Our target is the bacterial transcription regulator PadR N-terminal domain-containing protein.

Target sequence: MNIEDWKSQLKRGTLEFCILLLIQSEPSYGYGIISKLEQYPIVAAKENTIYPLLRRLLKEGYIDANWREGTEGLPPRKYYSLTEKGLEYISAMSKEWTNLVCSIEALKGGASWTKD

Starting nanobody, numbered sequentially along its chain: QVQLQESGGGLVQAGGSLRLSCAASGNTSSIIISGWYRQAPGKEREFVASIFSDGRTGYADSVKGRFTISRDNAKNTVYLQMNSLKPEDTAVYYCAVVLSDSDLDDDKAYYWGQGTQVTVSS

Co-folded model of the target and the binder:
């Protein structure tokens, strides 16, 4: 396994969390999510990856979708926002992310990582 | 799973008016947005107007104040009243709808009609 394979595995394991974090920060439309993720190369993804994830999150009830009228002469767009279930899920994922990071840092530096 | 039929296009002199109609059939109870787009030769299709099932409307800046979108729910028909027409309004006008169960975004979620030609002569 090369480093690119490992990066791909990291992306597959984290992309859903990154999408939910973006939607938590503000209601977002699909292309807007794609555009924002380009700022974070390890988790950047295109339409054929992002839209299936959004559809799954909708089906499982973590997000809602609502069409909103455009501003300043623009057409309507489909915006995603978190449900109550989605907010609970982000909270749980954030706790487990912290646990993962702490575990990895402890392994890298031995038991002393957990305290100074 | 919805069929759209536009009508009302034609040739009109600048300053004139036309009324476009879009009759929907099939799964019409699921329609949440109806709208009009247009495409002039050599240009990309552009937004003209939209109306939501709850009555909210939106217009492209180039048509505000001149065009009015409306709907007759009993007839499953959406109208575009076009007043003060200009030569730059010349295009094929497309009716388009979004259904409530679409999992696609933006213009990819639209079902499209065949189009009706509007020609505005100077």

Every structure and every shift in binding here is computed, and none has been checked by experiment.

## Design 1: position 33

Relative to the starting nanobody, our template until something improves on it, p.Ile33Tyr in CDR1 is predicted to strongly disfavor complex formation. Isoleucine rests against the target's Trp67 and Pro76. With tyrosine, no reliable bound arrangement emerges, so we can only suspect that the ring is too bulky. We keep isoleucine.

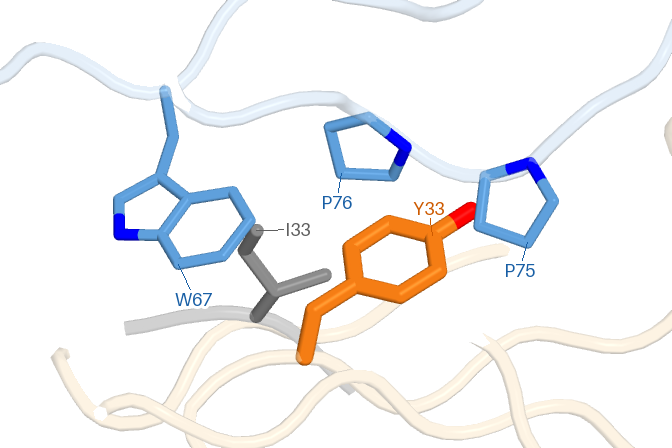
Here is p.Ile33Tyr, with the old side chain gray, the new one orange, and target residues Trp67, Pro75 and Pro76 blue. Here and below, any dashes link polar atoms that lie close in one sampled model; a bond that most other predictions lack is treated as absent in the text.

## Design 2: position 105

Now p.Asp105Glu, in CDR3, and the predicted call is essentially no effect on binding. Aspartate lies against the target's Tyr51, Lys78 and Tyr80, and hydrogen-bonds to Tyr80. Glutamate gives up Lys78 but preserves the rest, which may be why its extra length is tolerated. The template stands.

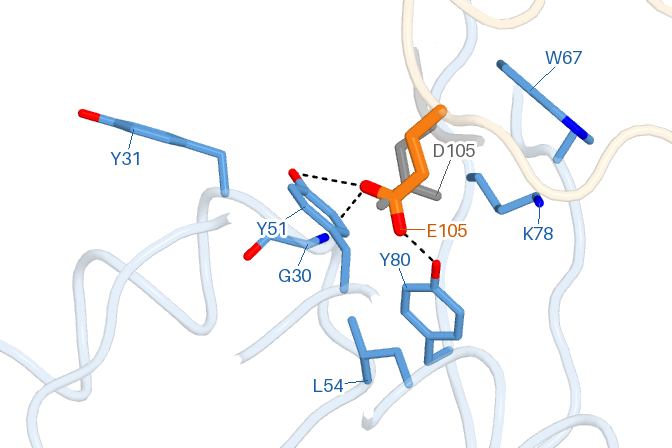
The p.Asp105Glu swap among target residues Tyr51, Lys78 and Tyr80.

## Design 3: position 110

Versus the template, p.Tyr110Arg in CDR3 binds about equally well in the model. Tyrosine only grazes the target's Pro76, whereas arginine hydrogen-bonds to that residue's backbone. Meanwhile, the binder's Asp105 slips off target Lys78, so gain and loss may cancel. Tyrosine stays.

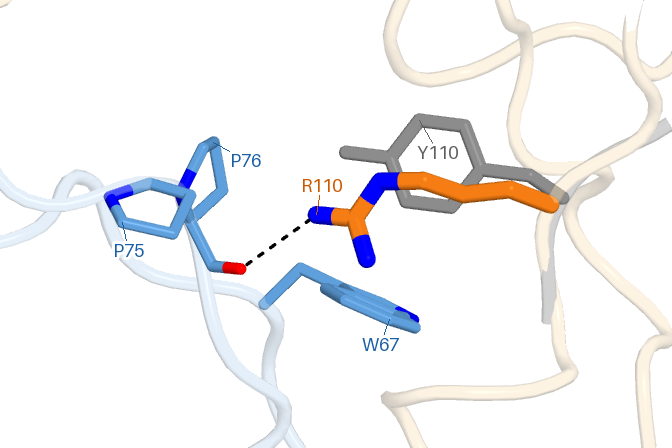
The p.Tyr110Arg swap beside the target's Trp67, Pro75 and Pro76.

## Design 4: position 103

The CDR3 swap p.Asp103Gln is expected to leave affinity roughly intact. Aspartate lies against the target's Arg55 and forms a salt bridge with it, while neutral glutamine merely brushes Arg55 and Lys78. Apparently this particular bridge adds little, as can happen when charges are also well accommodated by water. The template is unchanged.

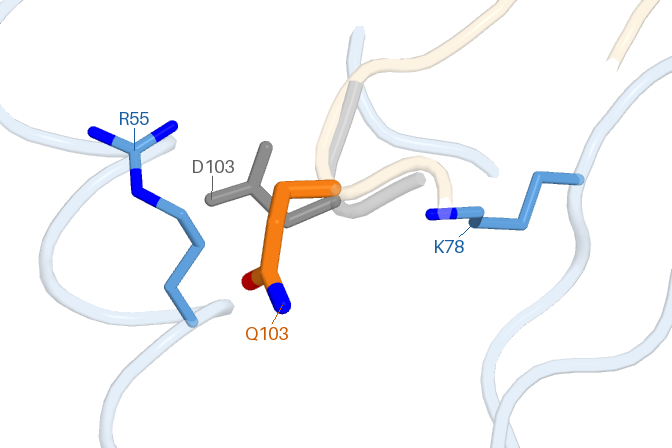
The p.Asp103Gln swap near target residues Arg55 and Lys78.

## Design 5: position 105

In the prediction, p.Asp105Met seems to leave complex formation largely unaffected. Methionine keeps the target's Tyr51 but trades Lys78 and Tyr80, hydrogen bond included, for Gly30, Tyr31 and Glu47. The binder's Asp106 and Asp107 also gain hydrogen bonds to target Tyr31. The loop appears to find a different but equivalent fit, and we stay with the template.

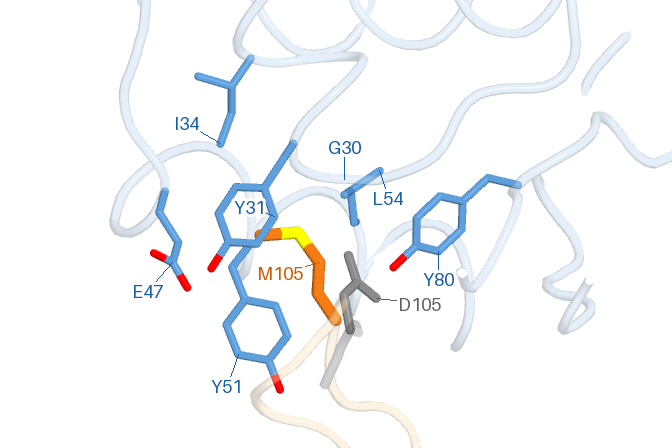
The p.Asp105Met swap with the target's Gly30, Tyr31, Glu47, Tyr51 and Tyr80.

## Design 6: position 105

For p.Asp105Pro, the predicted call is enhanced binding. Proline gives up aspartate's contacts with the target's Lys78 and Tyr80 and nestles against Tyr51 and Leu54. The binder's Leu104 now reaches target Arg55, and its Asp106 hydrogen-bonds to the backbone of target Gly30, although its Phe52 leaves target Arg68.

Why might proline help when glutamate and methionine do not? Its nonpolar ring suits this patch, and it also restricts the backbone, perhaps holding its neighbors in useful positions. This becomes our template.

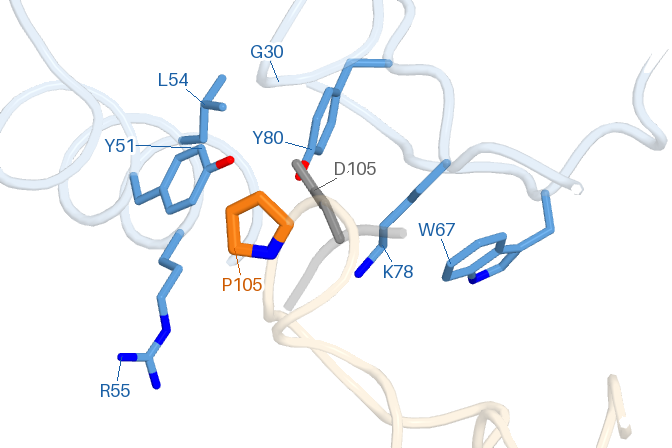
The p.Asp105Pro swap among target residues Tyr51, Leu54, Arg55, Lys78 and Tyr80.

## Design 7: position 32

Against the new template, p.Ile32Met in CDR1 is modelled to bind about as well. Both side chains lean on the target's Trp67, and either hydrophobic chain seems long enough to cover part of its ring. We retain isoleucine.

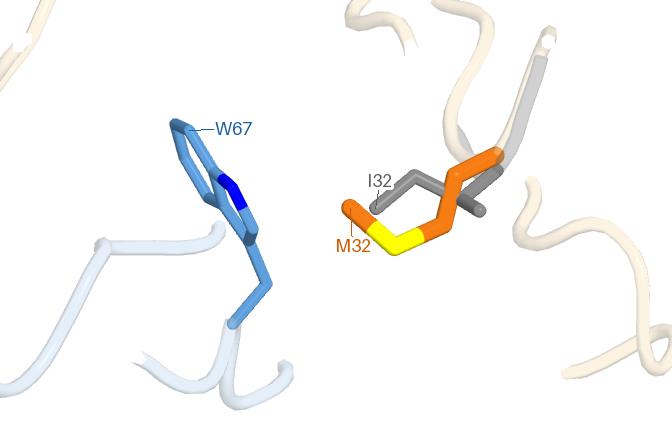
The p.Ile32Met swap next to the target's Trp67.

## Design 8: position 106

In CDR3, p.Asp106Gln is expected to lower affinity. Aspartate sits against the target's Gly30, Tyr31 and Tyr51, hydrogen-bonding to the backbone of the first two and to Tyr51. Glutamine moves over to target Trp67 and Arg77, bonding to the backbone of Pro76 and Lys78, and the binder's Lys108 loses target Tyr51.

The new bonds evidently do not compensate. A short carboxylate probably suits the original site, where backbone amides at the start of a helix can welcome negative charge. Aspartate stays.

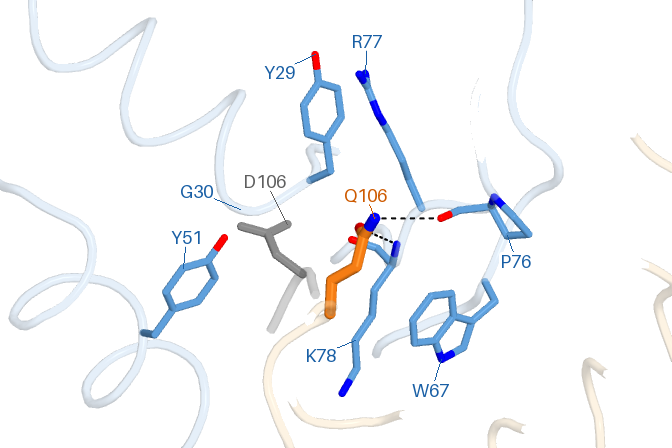
The p.Asp106Gln swap with target residues Gly30, Tyr51, Trp67, Pro76, Arg77 and Lys78.

## Design 9: position 98

Relative to the template, p.Val98Ile in CDR3 appears to disfavor the modelled complex. Both residues touch the target's Trp67, but the loop shifts. The binder's Asp103 and Leu104 lose their hold on target Arg55, and its Asp106 exchanges a hydrogen bond to the backbone of target Gly30 for one to that of Lys78. Even an extra methyl group may crowd this spot, so we keep valine.

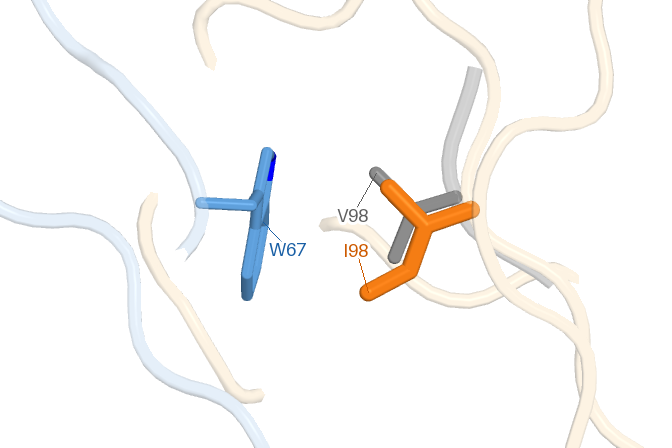
The p.Val98Ile swap against the target's Trp67.

## Design 10: position 104

Next in CDR3 is p.Leu104Gly, and the predicted call is reduced binding. Leucine rests on the target's Arg55, while its backbone hydrogen-bonds to Lys78. Glycine does neither and only skims target Tyr51. The binder's Asp106 also loses its bonds to the backbone of target Gly30 and Tyr31. Removing the side chain plausibly loosens the loop, and the template stands.

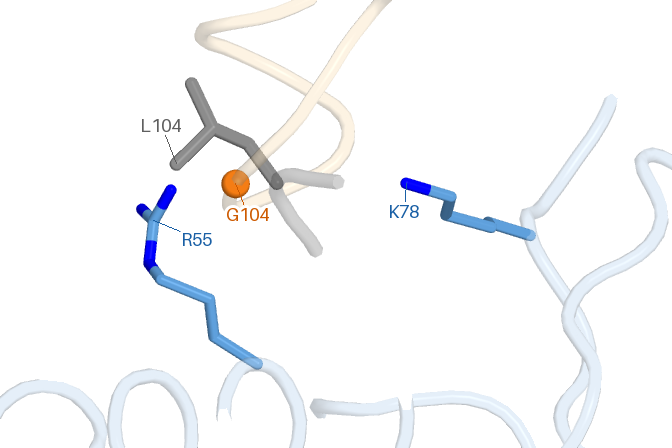
The p.Leu104Gly swap near target residues Arg55 and Lys78.

## Design 11: position 32

Versus the template, p.Ile32Val is computed to bind worse. Isoleucine reaches the target's Trp67, but valine makes no lasting contact, and the binder's CDR3 loses interactions with target Arg55 and Gly30. Since methionine is tolerated here, reach looks like the requirement. Isoleucine remains.

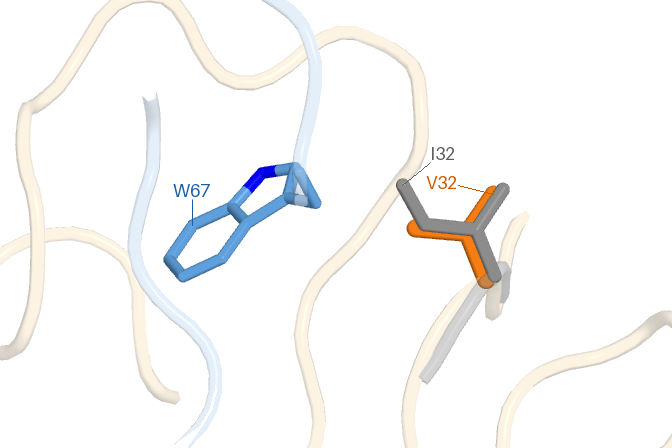
The p.Ile32Val swap beside the target's Trp67.

## Design 12: position 104

The swap p.Leu104Glu is expected to raise affinity. Like leucine, glutamate lies along the target's Arg55 and keeps the backbone hydrogen bond to Lys78, but it adds a salt bridge with Arg55. The binder's Asp103 gives up its own bridge to that arginine, suggesting that position 104 is the better place for the partner charge. We carry Glu104 forward with Pro105 as the template.

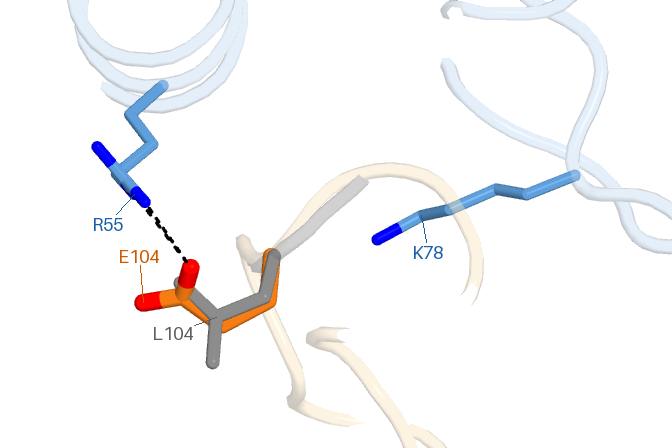
The p.Leu104Glu swap with target residues Arg55 and Lys78.

## Design 13: position 50

In CDR2, p.Ser50Phe seems to leave the predicted complex about as favorable as the template's. Serine touches the target's Pro76, and phenylalanine reaches Glu69 as well. However, the binder's framework residue Phe47 loses Pro76, so one ring may simply be replacing another. We keep serine.

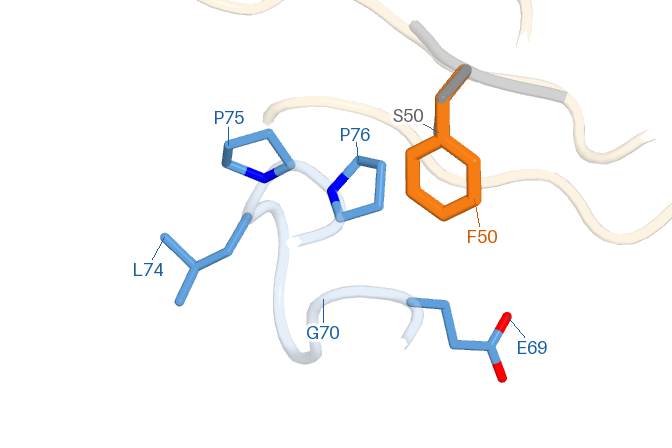
The p.Ser50Phe swap near the target's Glu69, Leu74, Pro75 and Pro76.

## Design 14: position 98

With p.Val98Gln, the predicted call is weaker binding. Glutamine still meets the target's Trp67, but the binder's Asp106 loses its contact with target Gly30 and its bonds to the backbone of Gly30 and Tyr31. As with isoleucine, a larger residue seems to disturb the loop farther along. Valine stays.

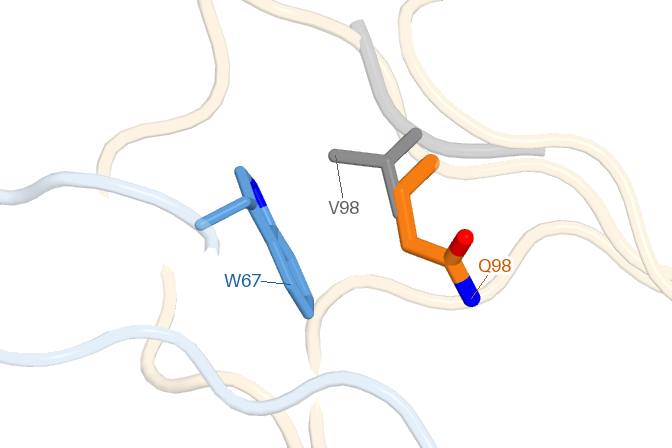
The p.Val98Gln swap next to the target's Trp67.

## Design 15: position 98

Compared with the template, p.Val98Met binds worse in the model. Contact with the target's Trp67 persists and nothing else visibly changes, so the contacts do not explain this one. All three replacements exceed valine in size, which hints at limited room. The template holds.

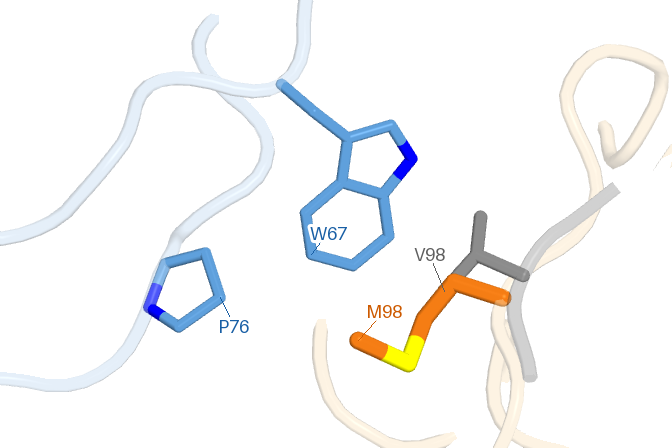
The p.Val98Met swap beside target residues Trp67 and Pro76.

## Design 16: position 104

The swap p.Glu104Asp is expected to leave affinity about where it is. The shorter aspartate no longer lies along the target's Arg55, but it keeps the salt bridge and the backbone bond to Lys78. The binder's Lys108 also gains a bridge to target Glu47. Charge seems to matter more than length here, and we stay with glutamate.

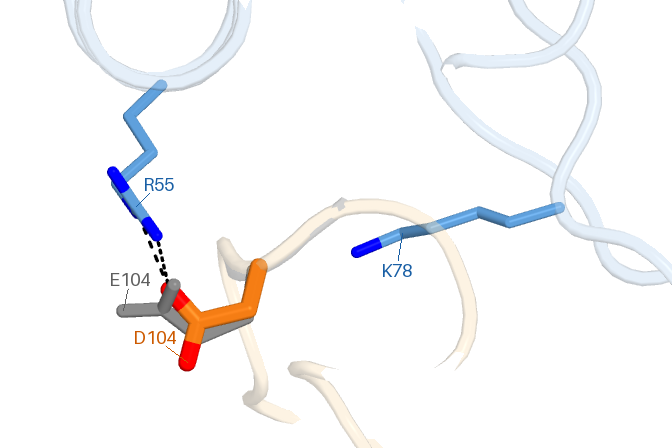
The p.Glu104Asp swap with the target's Arg55 and Lys78.

## Design 17: position 110

Relative to the template, p.Tyr110Leu is predicted to disfavor complex formation. In this template, tyrosine rests against the target's Trp67, whereas leucine finds no stable contact. The binder's Asp106 also stops leaning on target Tyr31, and a new salt bridge from binder Lys108 to target Glu47 does not make up the difference. Hydrophobicity alone appears insufficient, so tyrosine stays.

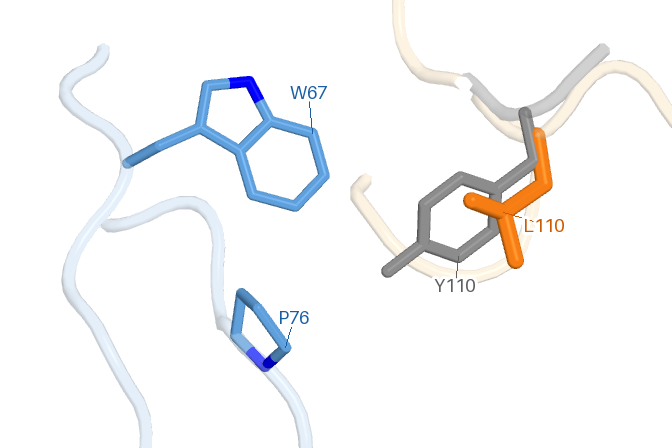
The p.Tyr110Leu swap near target residues Trp67 and Pro76.

## Design 18: position 110

For p.Tyr110Ala, the predicted call is greatly reduced binding. Alanine loses the target's Trp67, and other CDR3 contacts go too: the binder's Ser102 loses its backbone bond to target Lys78, Glu104 its packing against target Arg55, and Asp106 its bond to target Gly30. A long side chain may brace the loop, which would also fit arginine being tolerated in the starting nanobody. We keep tyrosine.

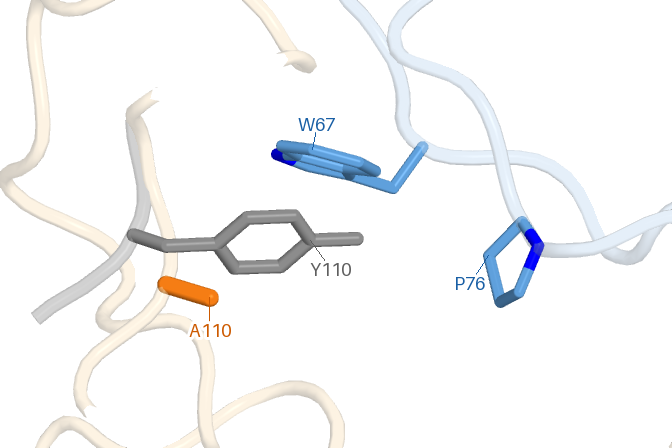
The p.Tyr110Ala swap beside the target's Trp67 and Pro76.

## What the predictions favor

The best design overall is p.Leu104Glu/p.Asp105Pro. It is predicted to bind far better than the starting nanobody, with moderate confidence in the modelled interface.

Final sequence: QVQLQESGGGLVQAGGSLRLSCAASGNTSSIIISGWYRQAPGKEREFVASIFSDGRTGYADSVKGRFTISRDNAKNTVYLQMNSLKPEDTAVYYCAVVLSDSDEPDDKAYYWGQGTQVTVSS

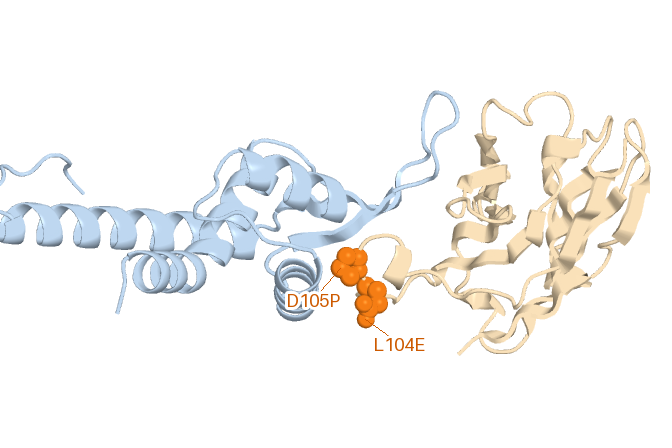
The whole final complex, with the target pale blue, the binder pale orange, and the changed side chains, Glu104 and Pro105, as orange spheres.

So what does this target want? The predictions favor a well-fitted, largely hydrophobic cover over its Trp67 and Pro76. On the binder, that means isoleucine or methionine at 32, isoleucine at 33, compact valine at 98 and a long side chain such as tyrosine at 110. The binder's Phe47 and Phe52 also touch this surface, though neither is varied here.

Along CDR3, the predictions favor an acidic residue at 104 for the target's Arg55, proline at 105 against its Tyr51 and Leu54, and aspartate at 106 for the backbone of its Gly30 and Tyr31. Binder positions 50 and 103 look more forgiving.

In the binder, they argue against tyrosine at 33, extra bulk at 98, shortening 32 or 110, glycine at 104 and glutamine at 106. A new contact is no guarantee of better predicted binding, so always check what the rest of the loop gives up.